User: The target is the molybdopterin synthase sulfur carrier subunit from Micrococcales.

Target sequence: MNVRYFAAARAAAGVDEERFELSDGDTLASLLEAILAVERPEPPAGTPPLARILSRSSFLLNEVAVRDHAAALKPADVVDVLPPFAGG

Starting minibinder: DFVRAIRRAFLRRLRNLLRRNGYNIPVDEDSEEPDQAIFLRVLDGVSDKRVRRGIIALYKEFIEIAAQ

Predicted complex (target, then binder):
């Protein structure tokens, strides 16, 4: 499955898009833990930590808003990480 | 300020997009409601996939501008 990063999330993640391998029972919550576990280069100066950006972000699962982090994920799923305007 | 101006521009274009497509979802460009809350609320009220994609594309455009 794929994660797409926008704006401050792209800067903090250091990539536009990432692929993650799923295990049975993986959810949006488990994906967010996996995203934070990735070792990454230091982000540009002034960029908040990725953990803080994710905590304030909205998520789309296949272009549908998802508020429940227990939502189940499938291998073909795409998650968009959409931070707020200027932290919001 | 810069963020406030971007937010008003986003809300104006969002309102116009909705009206042009026959939706009556309220969007006030001077609203104090958070931008994400408005975005998600509007998406919840739109079932037309083409219009939904337009709303998402608009939001993506403005969060990139605001990150400048």
């Amino acid at each position: 499955m794929n994660v797409r990063y926008f704006a401050a999330a792209r800067a903090a993640a250091g990539v536009d898009e990432e692929r993650f391998e799923l295990s049975d029972g993986d959810t949006l919550a488990s994906l967010l833990e996996a995203i934070l576990a990735v070792e990454r280069p230091e982000p540009p100066a002034g960029t908040p930590p990725l953990a803080r950006i994710l905590s304030r972000s909205s998520f789309l699962l296949n272009e549908v808003a998802v508020r429940d982090h227990a939502a189940a994920l499938k291998p073909a799923d795409v998650v968009d990480v959409l931070p707020p305007f200027a932290g919001g | 300020d810069f963020v406030r101006a971007i937010r008003r521009a986003f809300l104006r274009r969002l309102r116009n997009l909705l009206r042009r497509n026959g939706y009556n979802i309220p969007v006030d460009e001077d609203s104090e409601e958070p931008d994400q809350a408005i975005f998600l609320r509007v998406l919840d009220g739109v079932s037309d996939k083409r219009v939904r994609r337009g709303i998402i594309a608009l939001y993506k455009e403005f969060i990139e501008i605001a990150a400048q």

The structures and binding outcomes are all predictions, with no measurements behind them.

True or false: K60W in the binder changes binding very little compared with the start.

Reply: False; predicted binding deteriorates sharply. On helix 3, K60 forms a salt bridge with target D80 and rests against target F6 and L82, despite the like charge of target R4 nearby. Tryptophan keeps only F6, and binder D35 and Q36 lose hydrogen bonds to the target backbone, suggesting a wider disturbance. The start remains the incumbent.

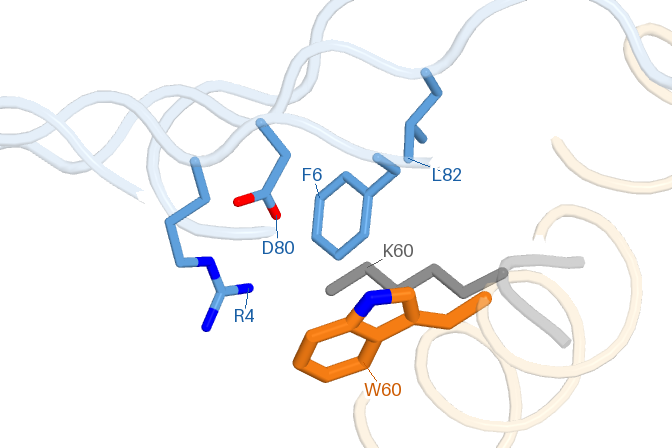
K60W near target R4, F6, D80 and L82, with the old side chain gray, the new one orange and target residues blue. Each close-up shows one of several predicted models, with close polar atoms joined by dashes; a bond that most other predictions lack is treated as absent in the text.

User: Classify the effect of E64V on binding as increased, decreased or unchanged.

Reply: Decreased, in the prediction. E64, on helix 3, pairs with target R10 and touches target A7, hydrogen bonding to its backbone. Short, nonpolar valine can make neither polar interaction and finds no lasting contact. E64 stays.

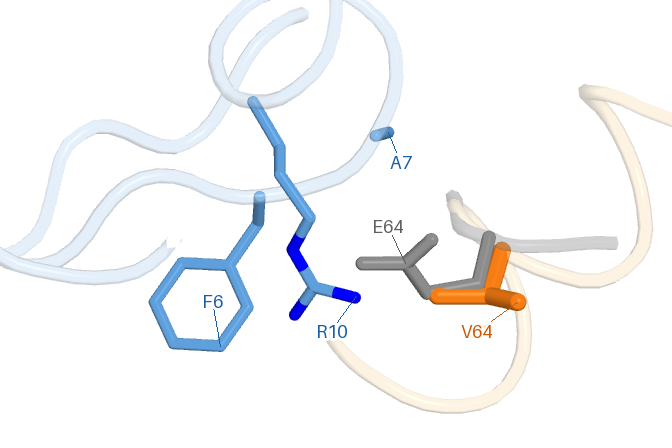
E64V beside target F6, A7 and R10.

User: Does the Y59H variant bind more tightly or more loosely than the incumbent?

Reply: More loosely, as modelled. Y59, also on helix 3, lies against target L82 and F85, which histidine only grazes. The smaller, more polar ring probably covers this hydrophobic patch less well, so tyrosine is retained.

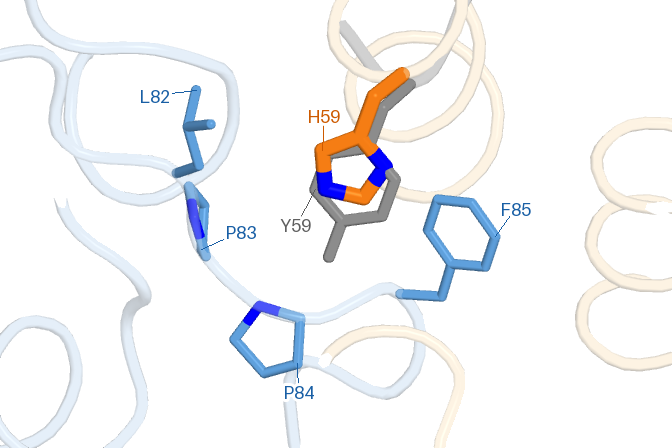
Y59H with target L82, P83, P84 and F85.

User: True or false: F62A makes little difference to binding.

Reply: False; predicted binding improves. Both phenylalanine and alanine at this helix 3 position contact target F85, so the contacts do not explain the gain. A methyl group may simply fit more easily than a ring. F62A becomes the incumbent.

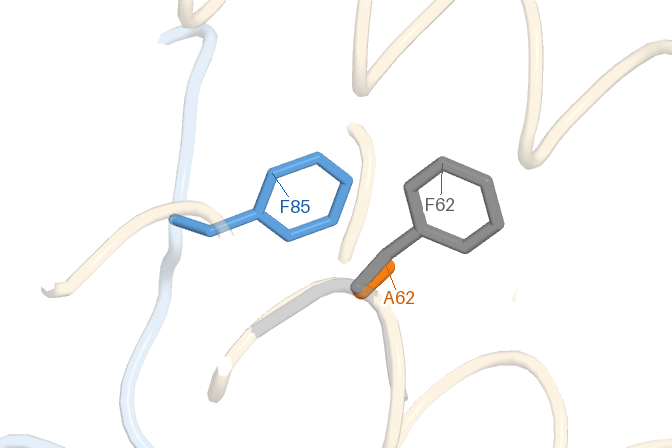
F62A next to target F85.

User: Is binding increased, decreased or unchanged when Q36E is added?

Reply: Decreased, by computation. Q36, on helix 2, hydrogen bonds to target S58 and the backbone of target R56 and L82, and touches target P84. Glutamate only brushes S58 and P84, while binder Y59 loses a hydrogen bond to the target P83 backbone. Glutamine's amide can donate hydrogen bonds and a carboxylate cannot, which may account for the loss. Q36 stays.

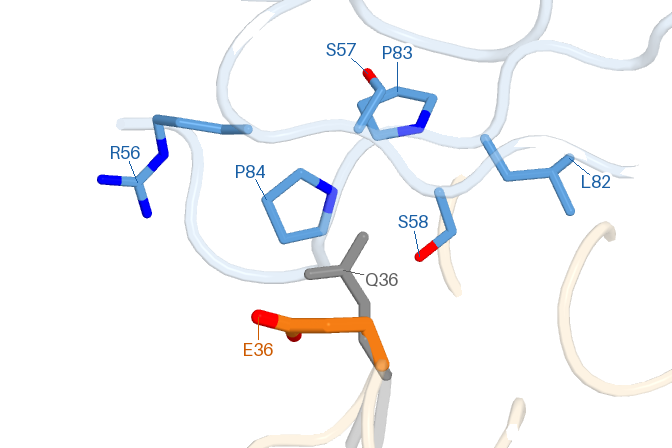
Q36E among target R56, S58, L82 and P84.

User: Does R7K tighten or loosen binding relative to the incumbent?

Reply: It is predicted to tighten it. In the incumbent, R7 on helix 1 scarcely reaches target F85, whereas lysine settles against target F85 and A86. Binder D35 also gains contact with target P84, although binder Y59 loses its bond to the target P83 backbone. The slimmer side chain may fit this loop better while keeping the charge. R7K is carried forward with F62A.

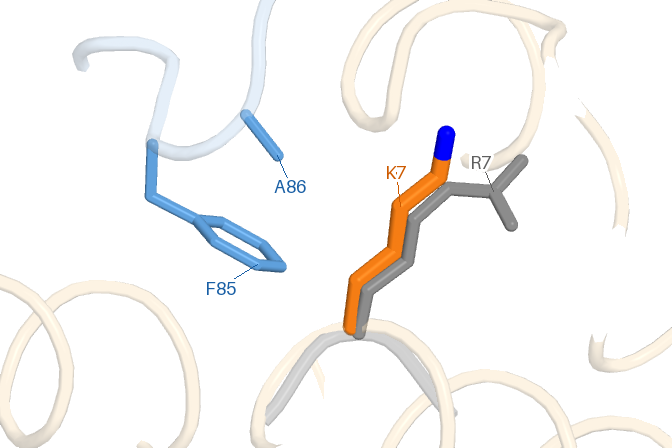
R7K beside target F85 and A86.

User: True or false: Y59D leaves binding close to that of the incumbent.

Reply: False; modelled binding falls steeply. Aspartate hardly meets target L82 and F85, where tyrosine sits snugly. New contacts elsewhere, binder L40 with target R67 and binder I63 with target P83, do not compensate. As with histidine, lost hydrophobic coverage is the likely cause, perhaps aggravated by a charge beside nonpolar groups. The incumbent stands.

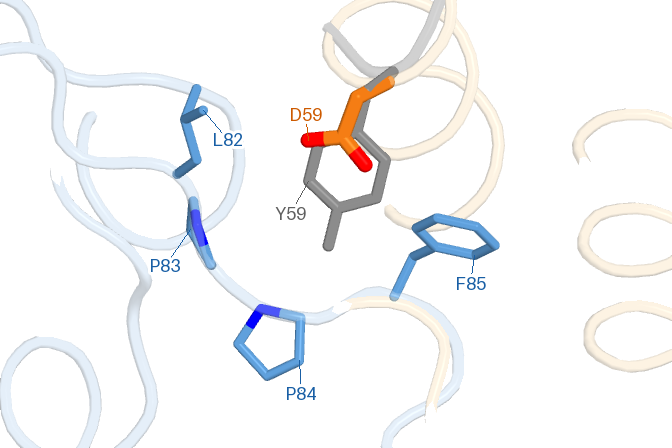
Y59D with target L82, P83, P84 and F85.

User: Classify Q36E, now on the R7K/F62A background: increased, decreased or unchanged binding?

Reply: Greatly decreased, according to the prediction. Here Q36 hydrogen bonds to target S58 and the target R56 backbone. Glutamate again loses the bonds and only skims target S58 and P84, and binder D35 parts from P84. The amide appears to matter on both backgrounds, and it is kept.

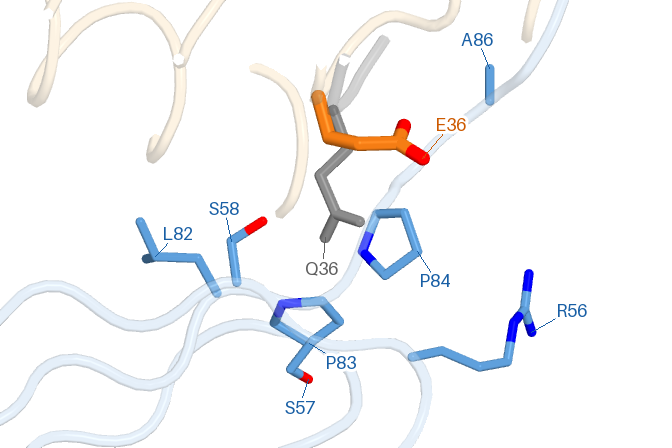
Q36E among target R56, S58, P84 and A86.

User: Is the I63F variant a tighter or looser binder than the incumbent?

Reply: Much looser, as computed. I63, on helix 3, nestles among target A7, L82 and F85, and phenylalanine trades L82 for target F6. Binder L43 gains target L60, but binder K7 loses F85, binder D35 loses target P84, and binder Q36 loses its bond to target R56. The larger ring plausibly shifts the binder out of place. I63 stays.

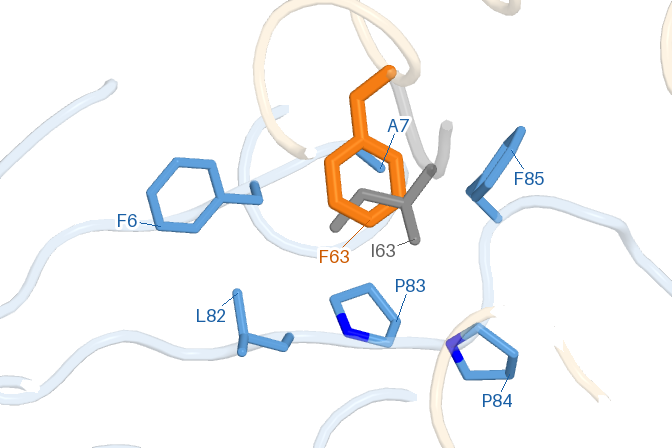
I63F near target F6, A7, L82 and F85.

User: True or false: F10I has little effect on binding.

Reply: False; expected binding deteriorates greatly. F10 reaches from helix 1 to target F85, while isoleucine holds no consistent target contact, and binder D35 loses target P84. The shorter, branched side chain probably cannot span the distance that the aromatic ring does. The substitution is dropped.

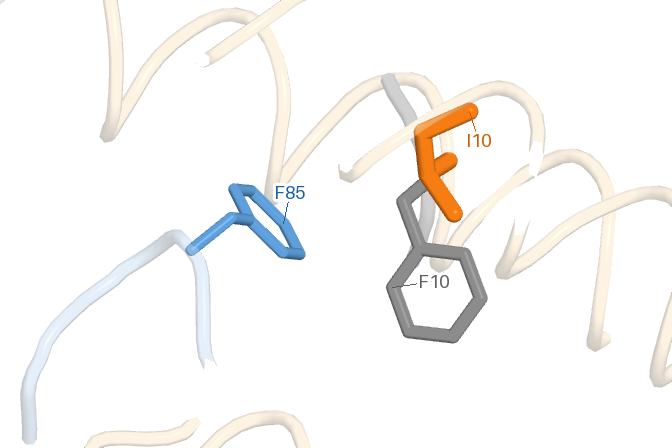
F10I next to target F85.

User: Does Q36T leave binding increased, decreased or unchanged?

Reply: Strongly decreased, in the model. Threonine still touches target P84 but gives up glutamine's hydrogen bonds to target S58 and the R56 backbone. Binder L40 picks up target R67, which is not enough. Threonine is polar, but seems too short to reach the same partners. The incumbent is unchanged.

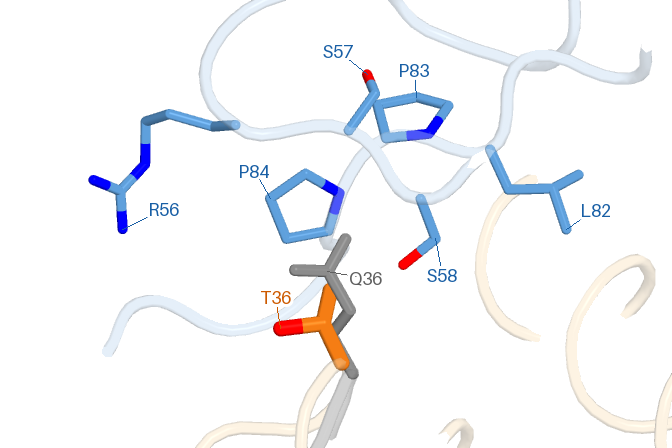
Q36T among target R56, S57, S58 and P84.

User: Does Q36M bind more tightly or more loosely than the incumbent?

Reply: It is predicted to bind more loosely. Methionine lies along target S57, S58, P83 and P84 but makes none of glutamine's hydrogen bonds. Together with the glutamate and threonine variants, this suggests that the site needs both reach and a hydrogen bond donor, and that filling the space is insufficient. Q36 remains.

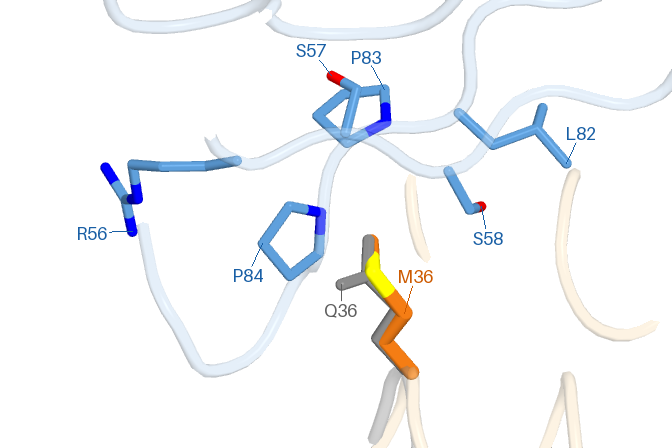
Q36M beside target S57, S58, P83 and P84.

User: True or false: I6V changes binding very little.

Reply: True; predicted binding is about the same. I6, on helix 1, touches target F85, and so does valine. Both are branched and hydrophobic, and the extra carbon seems dispensable. With no clear gain, the incumbent keeps I6.

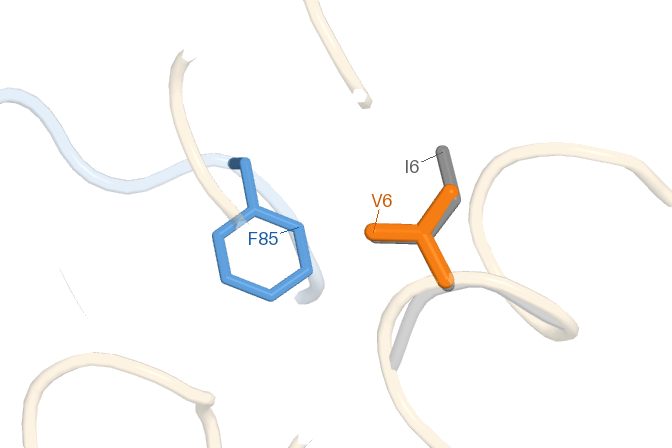
I6V next to target F85.

User: Classify binding with D35G as increased, decreased or unchanged.

Reply: Increased, as modelled. D35, on helix 2, contacts target P84, F85 and A86 and hydrogen bonds to the backbone of the latter two. Glycine only brushes target F85 and G88. Binder Y59 gains a hydrogen bond to the target P83 backbone, while binder F39 loses target L60 and binder I63 loses F85. These changes are mostly losses and do not readily explain the result, though removing the side chain might let the target loop settle differently. D35G joins the incumbent.

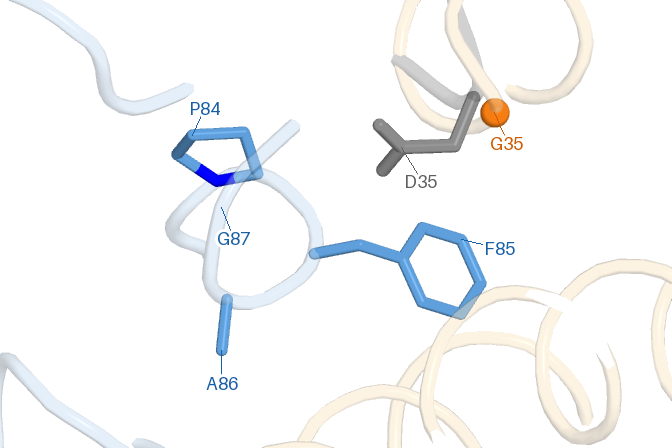
D35G with target P84, F85, A86 and G87.

User: Does K60L make binding tighter or looser?

Reply: Looser, by prediction. Leucine retains target F6 but loses lysine's contact with target L82 and its salt bridge to target D80. Binder I63 also loses L82. As with tryptophan, removing the like charge near target R4 apparently does not repay those losses. K60 stays.

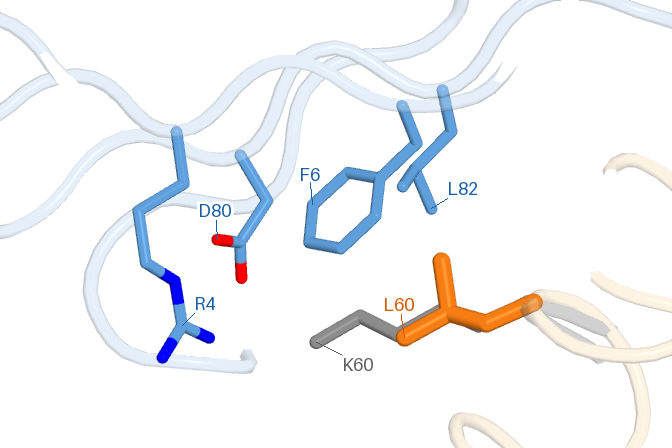
K60L near target R4, F6, D80 and L82.

User: True or false: the R52V variant binds much as the incumbent does.

Reply: True, in the prediction. R52, on helix 3, hydrogen bonds to the backbone of target E63, a residue that valine only grazes. That bond seems to contribute little, perhaps because water can replace it. The incumbent retains R52.

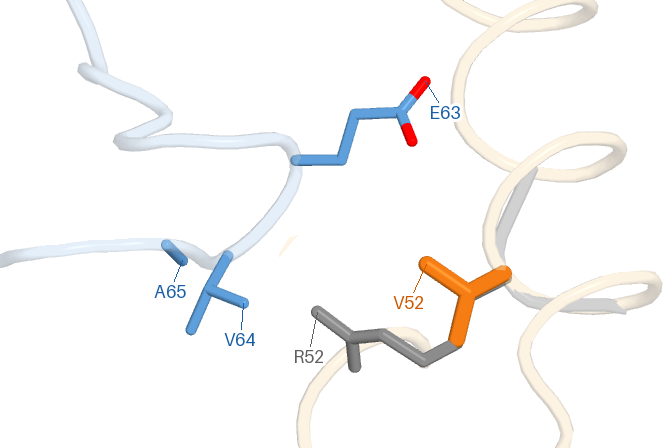
R52V beside target E63, V64 and A65.

User: Which variant ranks best overall?

Reply: R7K/D35G/F62A, which is predicted to bind far better than the start and has a confidently modelled interface.

Its sequence: DFVRAIKRAFLRRLRNLLRRNGYNIPVDEDSEEPGQAIFLRVLDGVSDKRVRRGIIALYKEAIEIAAQ

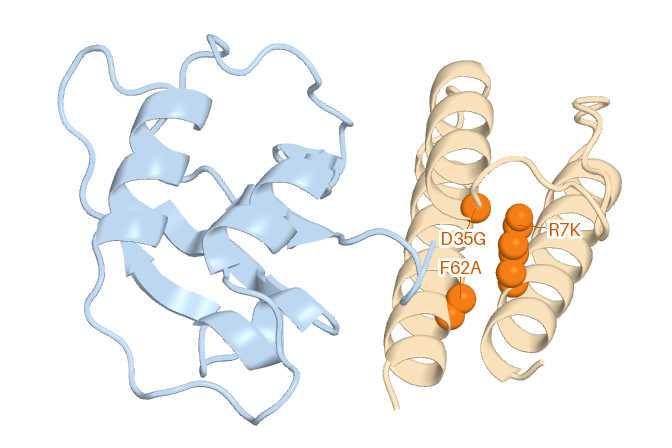
The whole complex, with the target pale blue, the binder pale orange and the R7K/D35G/F62A substitutions as orange spheres.

User: What does this target want from a binder?

Reply: The predictions favor hydrophobic cover for target L82 and F85, supplied by large aromatics at binder F10 and Y59 and a branched aliphatic at binder I63. Around it, they favor specific polar partners: the amide of binder Q36 for target S58 and the nearby backbone, positive binder K60 for target D80, and negative binder E64 for target R10. Binder F39, L40 and I56 add nonpolar contacts, and binder D44 and R53 pair with target R67 and E63 respectively, though no variant tests these.

Near target F85, the predictions prefer less bulk at certain binder positions: lysine over arginine at 7, glycine at 35 and alanine at 62. Valine is tolerated at 6 and 52. The binder changes to avoid, on this computed evidence, are replacing the amide at 36, trading the charges at 60 or 64 for hydrophobic groups, shrinking the aromatics at 10 or 59, and putting a bulky ring at 63.